Interviewer: The starting design is an antibody Fv against a DJ-1/PfpI family protein from Bacillota.

Target: MKPEEYDGLILPGGRAPEYIRLNEHVPRIVGHFFEANKPIGAICHAALVFARLKGHLKGRKLTAYTACRPDVESLGASYVTEPLHVDGNLVSAHAWPDLPGFMREFLRRLDDLTRNQ

Starting design: VH: EVQLLESGGGLVQPGGSLRLSCAASGFEFDYWPSSWVRQAPGKGLEWVSAIFYYDGSTYYADSVKGRFTISRDNSKNTLYLQMNSLRAEDTAVYYCAKKGNYKYYWGQGTLVTVSS VL: DIQMTQSPSSLSASVGDRVTITCRASQSVLDFLNWYQQKPGKAPKLLIYAASNLQSGVPSRFSGSGSGTDFTLTISSLQPEDFATYYCQQAFNPRSLTFGQGTKVEIK

Co-folded model of the target and the binder:
Amino acid sequence: MKPEEYDGLILPGGRAPEYIRLNEHVPRIVGHFFEANKPIGAICHAALVFARLKGHLKGRKLTAYTACRPDVESLGASYVTEPLHVDGNLVSAHAWPDLPGFMREFLRRLDDLTRNQ
Amino acid sequence: EVQLLESGGGLVQPGGSLRLSCAASGFEFDYWPSSWVRQAPGKGLEWVSAIFYYDGSTYYADSVKGRFTISRDNSKNTLYLQMNSLRAEDTAVYYCAKKGNYKYYWGQGTLVTVSS
Amino acid sequence: DIQMTQSPSSLSASVGDRVTITCRASQSVLDFLNWYQQKPGKAPKLLIYAASNLQSGVPSRFSGSGSGTDFTLTISSLQPEDFATYYCQQAFNPRSLTFGQGTKVEIK
């Protein structure tokens, strides 16, 4: 997979993050979107994937499923208790009830980026 | 503490070549883009080139395409700019810059003078 | 490329004055907007990152605001050491960084 060919990244919740983060390519794929300031969406347990990154979350603000707060904080990030949060290119949400707002904000970032291209 | 130190500047005749170096310390070099930015005497800041960490892709300002080559050596934490076919308008202080999330970290600059 | 337009190009002010410099991007850069101060013979010094965050060691009289396309740097009470040239920089597209043309702040 060539992440440079994609304009945005959505990381799902549920149990997928527990498995996905074990993949050796996660730092390269996810890291590209931080490196390029491309839109990143992270909902529910998605923050667990960020444990594979090297400092990309330091100083960032995001929300996640409430049980993931310690994981977010261990990355050097600030956990936001609101159900939806936007930090630059990073859009984050608590859980599936927040999907409509999550997708709206992510798509706005995606529109901004593609207007640039 | 992030520290960037440029070297390799000097006086060169038009048509000549120089290689600039930027030594990095105090942070991991491996996963953020690196860039060169220049400032001609009395002028503003002009981006020159960038190299991405993950795929090694390179990007150049139109004014230097085909003449300048950016590269890096991660084992030495060093960024390079090979400048060929130099022109008088390339005269500037050259800075290396390293991306973080929102910030850029800058070196102190090295002067390149292209003059007969 | 994203064009960055600063206003004004220069200004004259006295110690104690409130100074406002604006920067407009040709398209949205979200919050990826940095402000620098530069004195002659020196590298640019970061003042504000992510539009509104004060860099460590920078006096609190400096502040930034805005998002998207319109950004402002404010110096609440100008000091003698603040006479310099100021630049905005979009940090949104790392494949082609662009800078405002600069604003020279001079003694009146």

How does it sit?

Designer: Numbering each chain sequentially, the heavy loops gather around target F34, E35 and A36 and reach H56 and R60. The light loops cover target N37 and the helix carrying R109 to N116. All structures and outcomes here are computed predictions, not measurements.

Interviewer: That is our first template. What does light F32A do?

Designer: This CDR-L1 ring rests on target N37, G88 and N89. Without it, the modelled interaction gets much weaker. Alanine only grazes N37, probably leaving those loops uncovered.

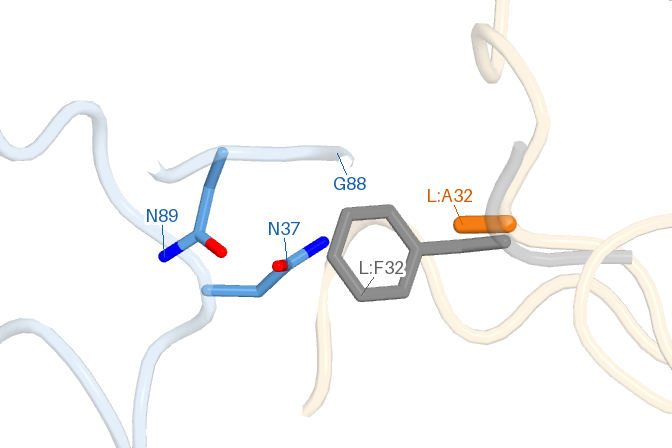
Light F32A beside target N37, G88 and N89, with the old side chain gray, the new orange and the target blue. Each close-up shows one of several predicted models, with close polar atoms joined by dashes; the discussion ignores those that don't recur across predictions.

Interviewer: And heavy N101L, in CDR-H3?

Designer: The asparagine hydrogen-bonds to target R60 and the H56 backbone. The modelled interaction weakens. Leucine still lies against R60 but loses both bonds, suggesting this spot needs a polar group.

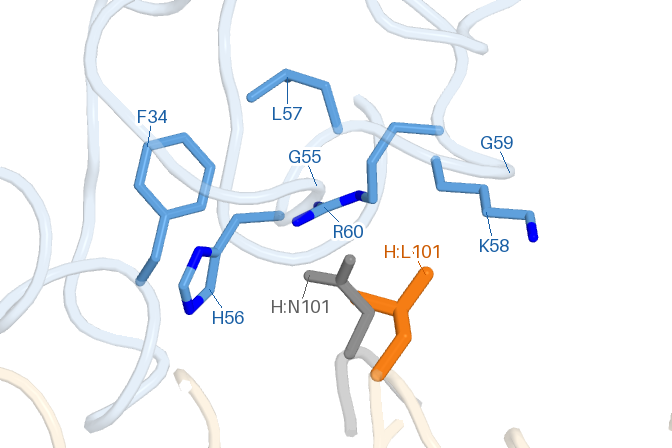
Heavy N101L near target H56, K58 and R60.

Interviewer: What about heavy Y31H/P33Y/K99A?

Designer: Heavy Y31 touches target K54, heavy P33 touches target E35, and heavy K99 hydrogen-bonds to target N37 and the F34 backbone. This mutant has a weaker modelled interaction. Histidine and tyrosine add backbone bonds, but alanine makes no steady contact. Losing the lysine may matter, though no swap is isolated.

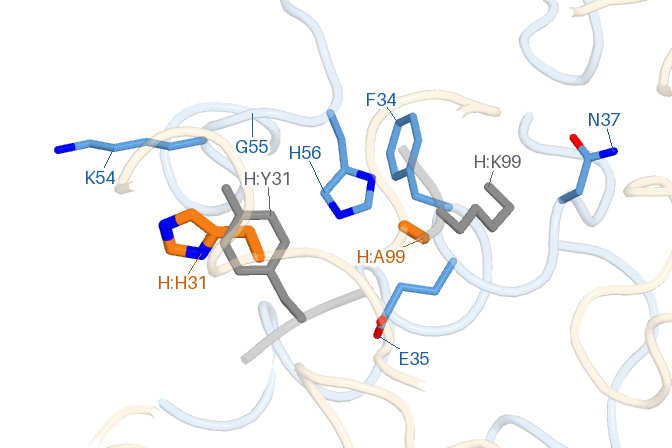
Heavy Y31H/K99A with target F34, N37, K54 and H56.

Interviewer: How does heavy Y54F fare?

Designer: This CDR-H2 tyrosine lies across target P27, R28, G31 and E35. The modelled interaction gets stronger, and the mutant becomes the template. Phenylalanine keeps those contacts, reaches target H56 and bonds through its backbone to E35. The ring seems sufficient for this helical surface.

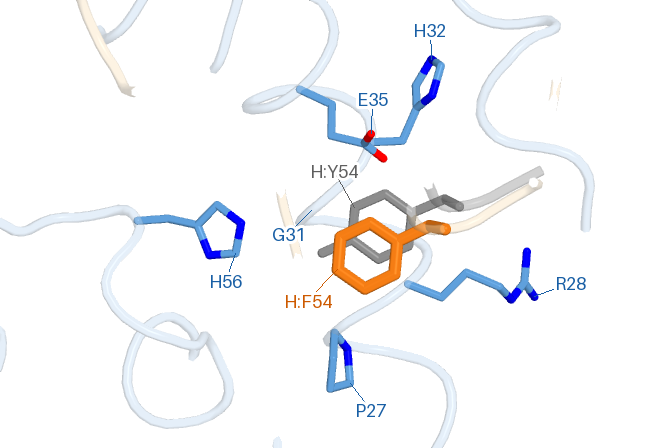
Heavy Y54F against target P27, R28, G31, E35 and H56.

Interviewer: Heavy Y31S with light S28P/L30I?

Designer: Heavy Y31 meets target K54 and H56, light S28 brushes target N116, and light L30 leans on target R109. The modelled interaction is about unchanged, so the template stays. Serine keeps only a backbone bond to H56, proline meets target D112 and R115, and isoleucine shifts to target G88. Gains and losses may cancel.

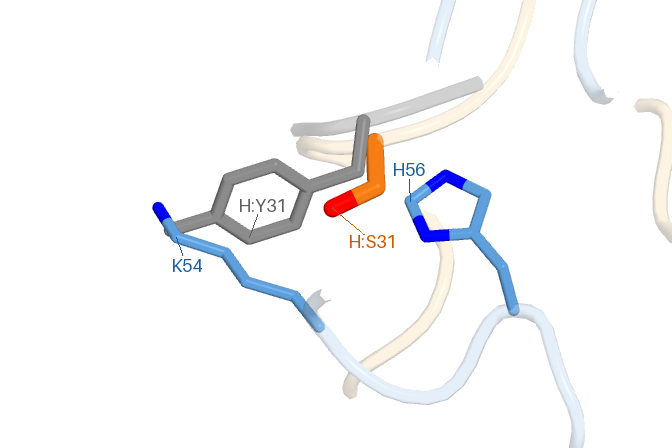
Heavy Y31S beside target K54 and H56.

Interviewer: And light S28I/L30Q?

Designer: These replace the same residues, by target N116 and R109. Here the modelled interaction strengthens, and both swaps join the template. Isoleucine sits against target D112, while glutamine hydrogen-bonds to D112 and the R109 backbone. Together they probably fit that helix more closely.

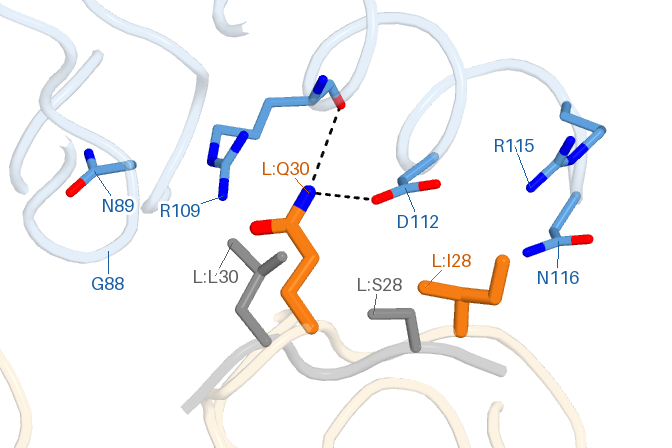
Light S28I/L30Q near target R109, D112 and N116.

Interviewer: What happens with heavy F29D?

Designer: This CDR-H1 phenylalanine has no lasting target contact. The modelled interaction comes out weaker. Aspartate merely skims target G55, so contacts don't explain it; perhaps the ring supports its own loop.

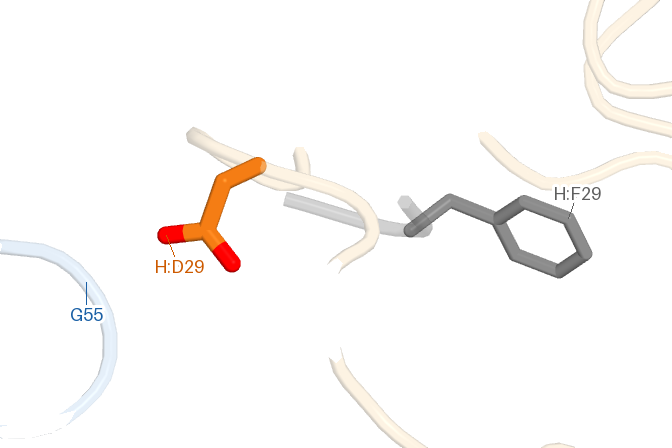
Heavy F29D near target G55, with the old binder laid onto the new pose.

Interviewer: Heavy Y53A with light F32L?

Designer: Heavy Y53 bonds through its backbone to target E35, and light F32 covers target N37, G88 and N89. The modelled interaction gets far weaker. Alanine keeps the backbone bond, but leucine hardly reaches N37. That echoes light F32A and points to the missing light-chain ring, although the heavy swap may contribute.

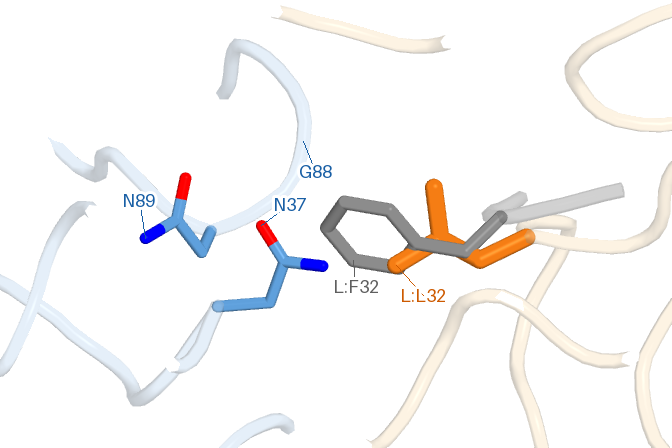
Light F32L beside target N37, G88 and N89.

Interviewer: What of heavy F52M with light F92Y/P94K?

Designer: Heavy F52 contacts target E35 and A36, light F92 target L113, and light P94 target A36. The modelled interaction weakens sharply. No reliable placement of the antibody emerges, so contacts cannot say which swap is responsible.

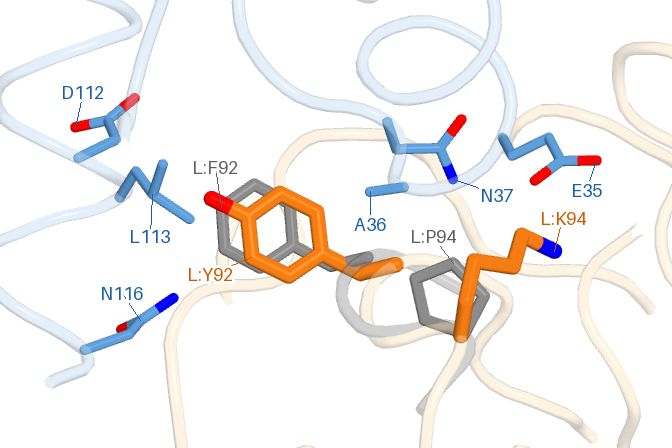
Light F92Y/P94K with target A36, N37 and L113.

Interviewer: Heavy W32M with light Q30K?

Designer: The tryptophan spans target F34, E35 and H56, and the glutamine bonds to target R109 and D112. The result is a much weaker modelled interaction. Lysine forms a salt bridge with D112, but methionine retains only H56, and heavy K99 and N101 each lose a bond. The broad ring may be what seats the heavy loops.

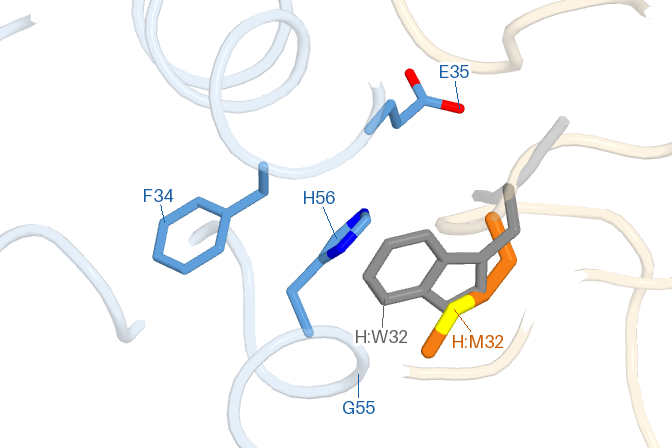
Heavy W32M against target F34, E35 and H56.

Interviewer: How about heavy Y53M/Y102R with light P94F?

Designer: Heavy Y102 nestles against and hydrogen-bonds to the patch of target R60, D87 and G88. Heavy Y53 bonds to target E35, and light P94 touches target A36. The modelled interaction becomes far weaker. Methionine keeps the backbone bond and phenylalanine adds target K38, but arginine scarcely meets D87. A positive charge beside R60 plausibly suits that patch less than a ring does.

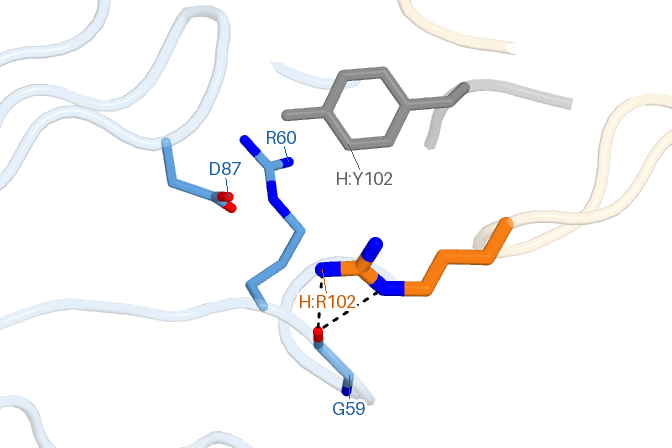
Heavy Y102R near target R60 and D87, with the old binder laid onto the new pose.

Interviewer: And heavy Y53W alone?

Designer: The tyrosine's only contact is its backbone bond to target E35. With tryptophan, the modelled interaction gets weaker. That bond survives, but heavy F54 loses its packing against E35 and heavy K99 its bond to target F34. The extra bulk may nudge them.

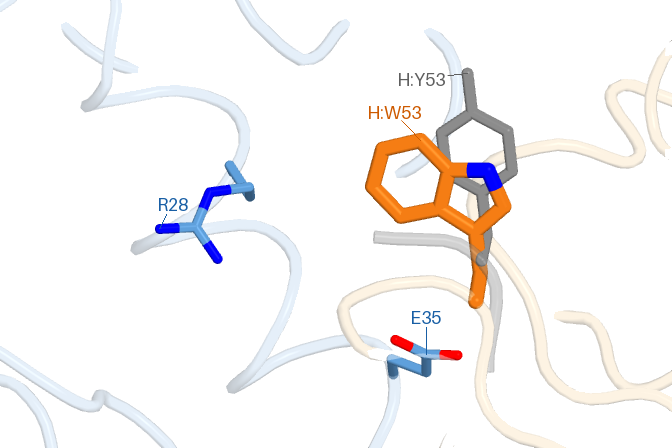
Heavy Y53W beside target R28 and E35.

Interviewer: What does heavy F54Y, restoring the tyrosine, do?

Designer: The phenylalanine covers target P27, R28, G31, E35 and H56. The modelled interaction holds about level, and the template keeps phenylalanine. Tyrosine packs likewise, without the backbone bond to E35. Either ring seems acceptable here, which tempers the earlier gain.

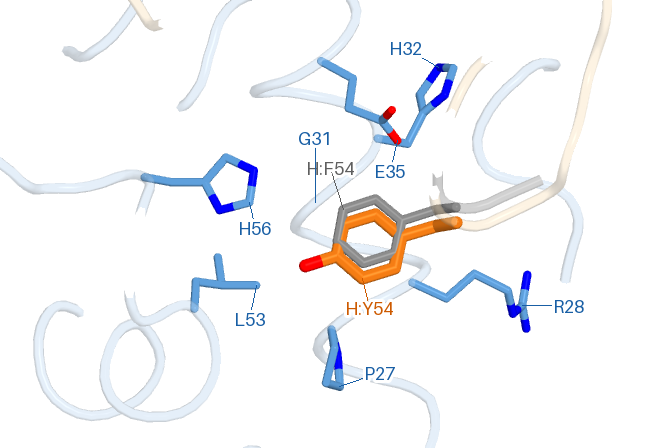
Heavy F54Y against target P27, R28, G31, E35 and H56.

Interviewer: Heavy Y31L/P33N?

Designer: The tyrosine now rests on target H56, and the proline on target E35. This pair weakens the modelled interaction. Leucine keeps a backbone bond to H56 and asparagine hydrogen-bonds to E35, but both lose their packing. New bonds apparently don't replace that fit, or perhaps proline's rigidity.

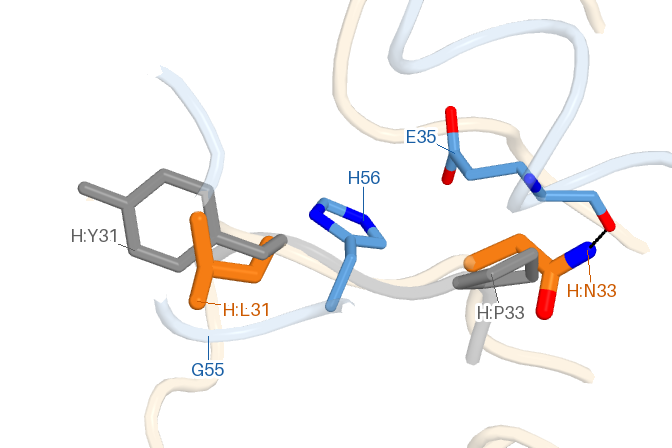
Heavy Y31L/P33N with target E35, G55 and H56.

Interviewer: What about heavy Y102W with light I28L?

Designer: The tyrosine engages target R60, D87 and G88, and the isoleucine target D112. The modelled interaction is much weaker. Tryptophan covers the same patch without hydrogen bonds. Leucine keeps D112 and adds a backbone bond to target N116, while light Q30 loses its packing against D112. Tryptophan may be too large, but the swaps aren't separated.

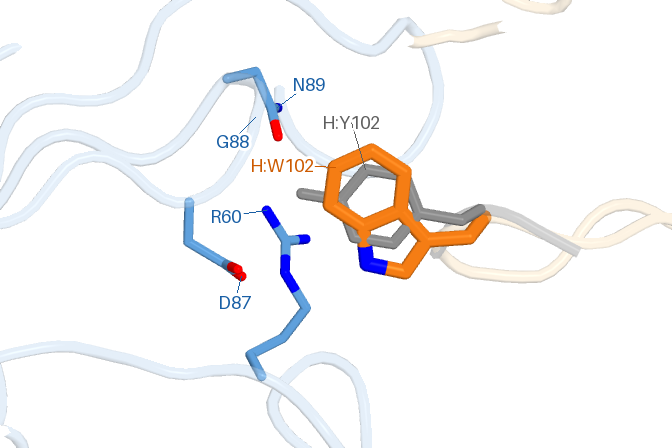
Heavy Y102W beside target R60, D87 and G88.

Interviewer: And heavy D55N/Y102F with light Q27R?

Designer: Heavy D55 sits near the like charges of target E4 and E35, heavy Y102 bonds to target R60, D87 and G88, and light Q27 touches target N116. The modelled interaction gets stronger, making this mutant the template. Asparagine hydrogen-bonds to E4, phenylalanine covers the tyrosine's patch, and arginine stays on N116. Relief of repulsion is a plausible reason, though not isolated, and the tyrosine's hydrogen bonds appear dispensable.

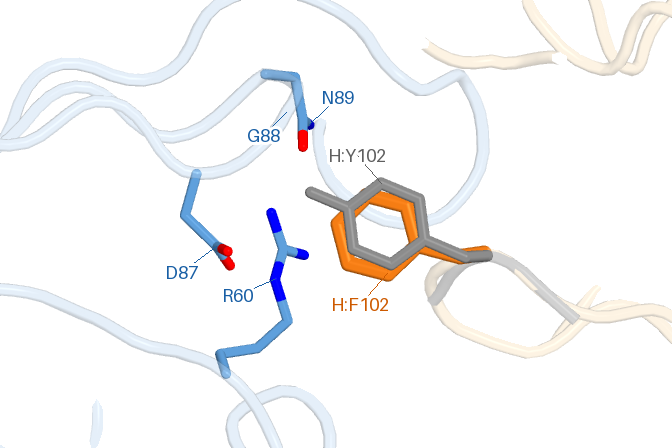
Heavy Y102F beside target R60, D87 and G88.

Interviewer: Heavy P33E/Y53V with light P94A?

Designer: Both heavy residues contact target E35, and the light proline lies against target A36 and N37. The modelled interaction weakens greatly. Glutamate and valine make backbone bonds to E35, alanine keeps only A36, and heavy F54 slips off target P27 and H56. An acid beside E35 and the loss of both prolines could each hurt.

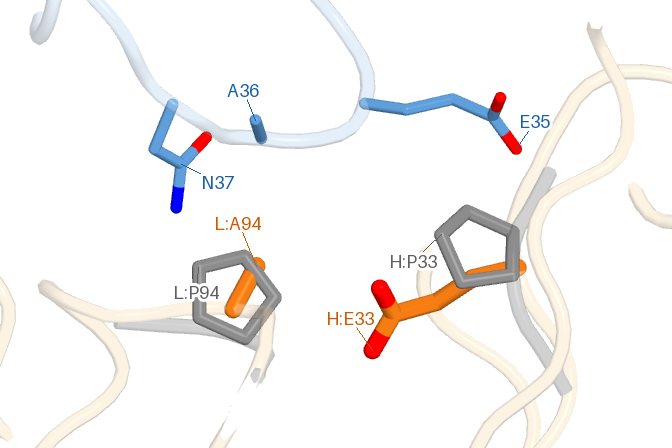
Heavy P33E and light P94A with target E35, A36 and N37.

Interviewer: Which design comes out best overall?

Designer: The one carrying heavy Y54F/D55N/Y102F and light Q27R/S28I/L30Q. Its modelled interaction is much stronger than the starting design's, and its interface is confidently predicted.

Final design: VH: EVQLLESGGGLVQPGGSLRLSCAASGFEFDYWPSSWVRQAPGKGLEWVSAIFYFNGSTYYADSVKGRFTISRDNSKNTLYLQMNSLRAEDTAVYYCAKKGNFKYYWGQGTLVTVSS VL: DIQMTQSPSSLSASVGDRVTITCRASRIVQDFLNWYQQKPGKAPKLLIYAASNLQSGVPSRFSGSGSGTDFTLTISSLQPEDFATYYCQQAFNPRSLTFGQGTKVEIK

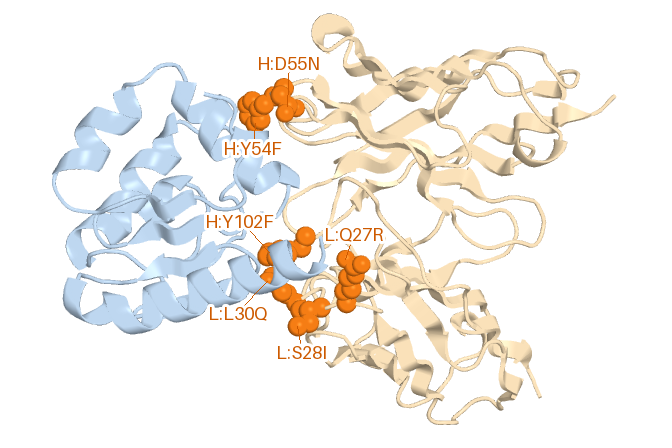
The final complex, with the target pale blue, the binder pale orange and side chains changed from the start as orange spheres.

Interviewer: So what does this target want from a binder?

Designer: The predictions favor aromatic rings around target F34 to N37 and the nearby loops. The clearest case is light F32, over target N37, G88 and N89. Combined swaps also support tryptophan at heavy 32 and a six-membered ring at heavy 102, while heavy 54 takes phenylalanine or tyrosine. Among the rings, they favor hydrogen-bonding side chains: heavy N101 toward target H56 and R60, and probably heavy K99 toward target F34 and N37. At the edges, they lean toward light I28 with Q30 on target D112, and a neutral amide at heavy 55.

They disfavor shrinking light F32, making heavy N101 nonpolar, enlarging heavy Y53 or putting an acid at heavy 29. Every mutant replacing heavy P33 or light P94 also has a weaker modelled interaction, though always alongside other swaps. Avoid trading a well-seated ring for an extra hydrogen bond or salt bridge.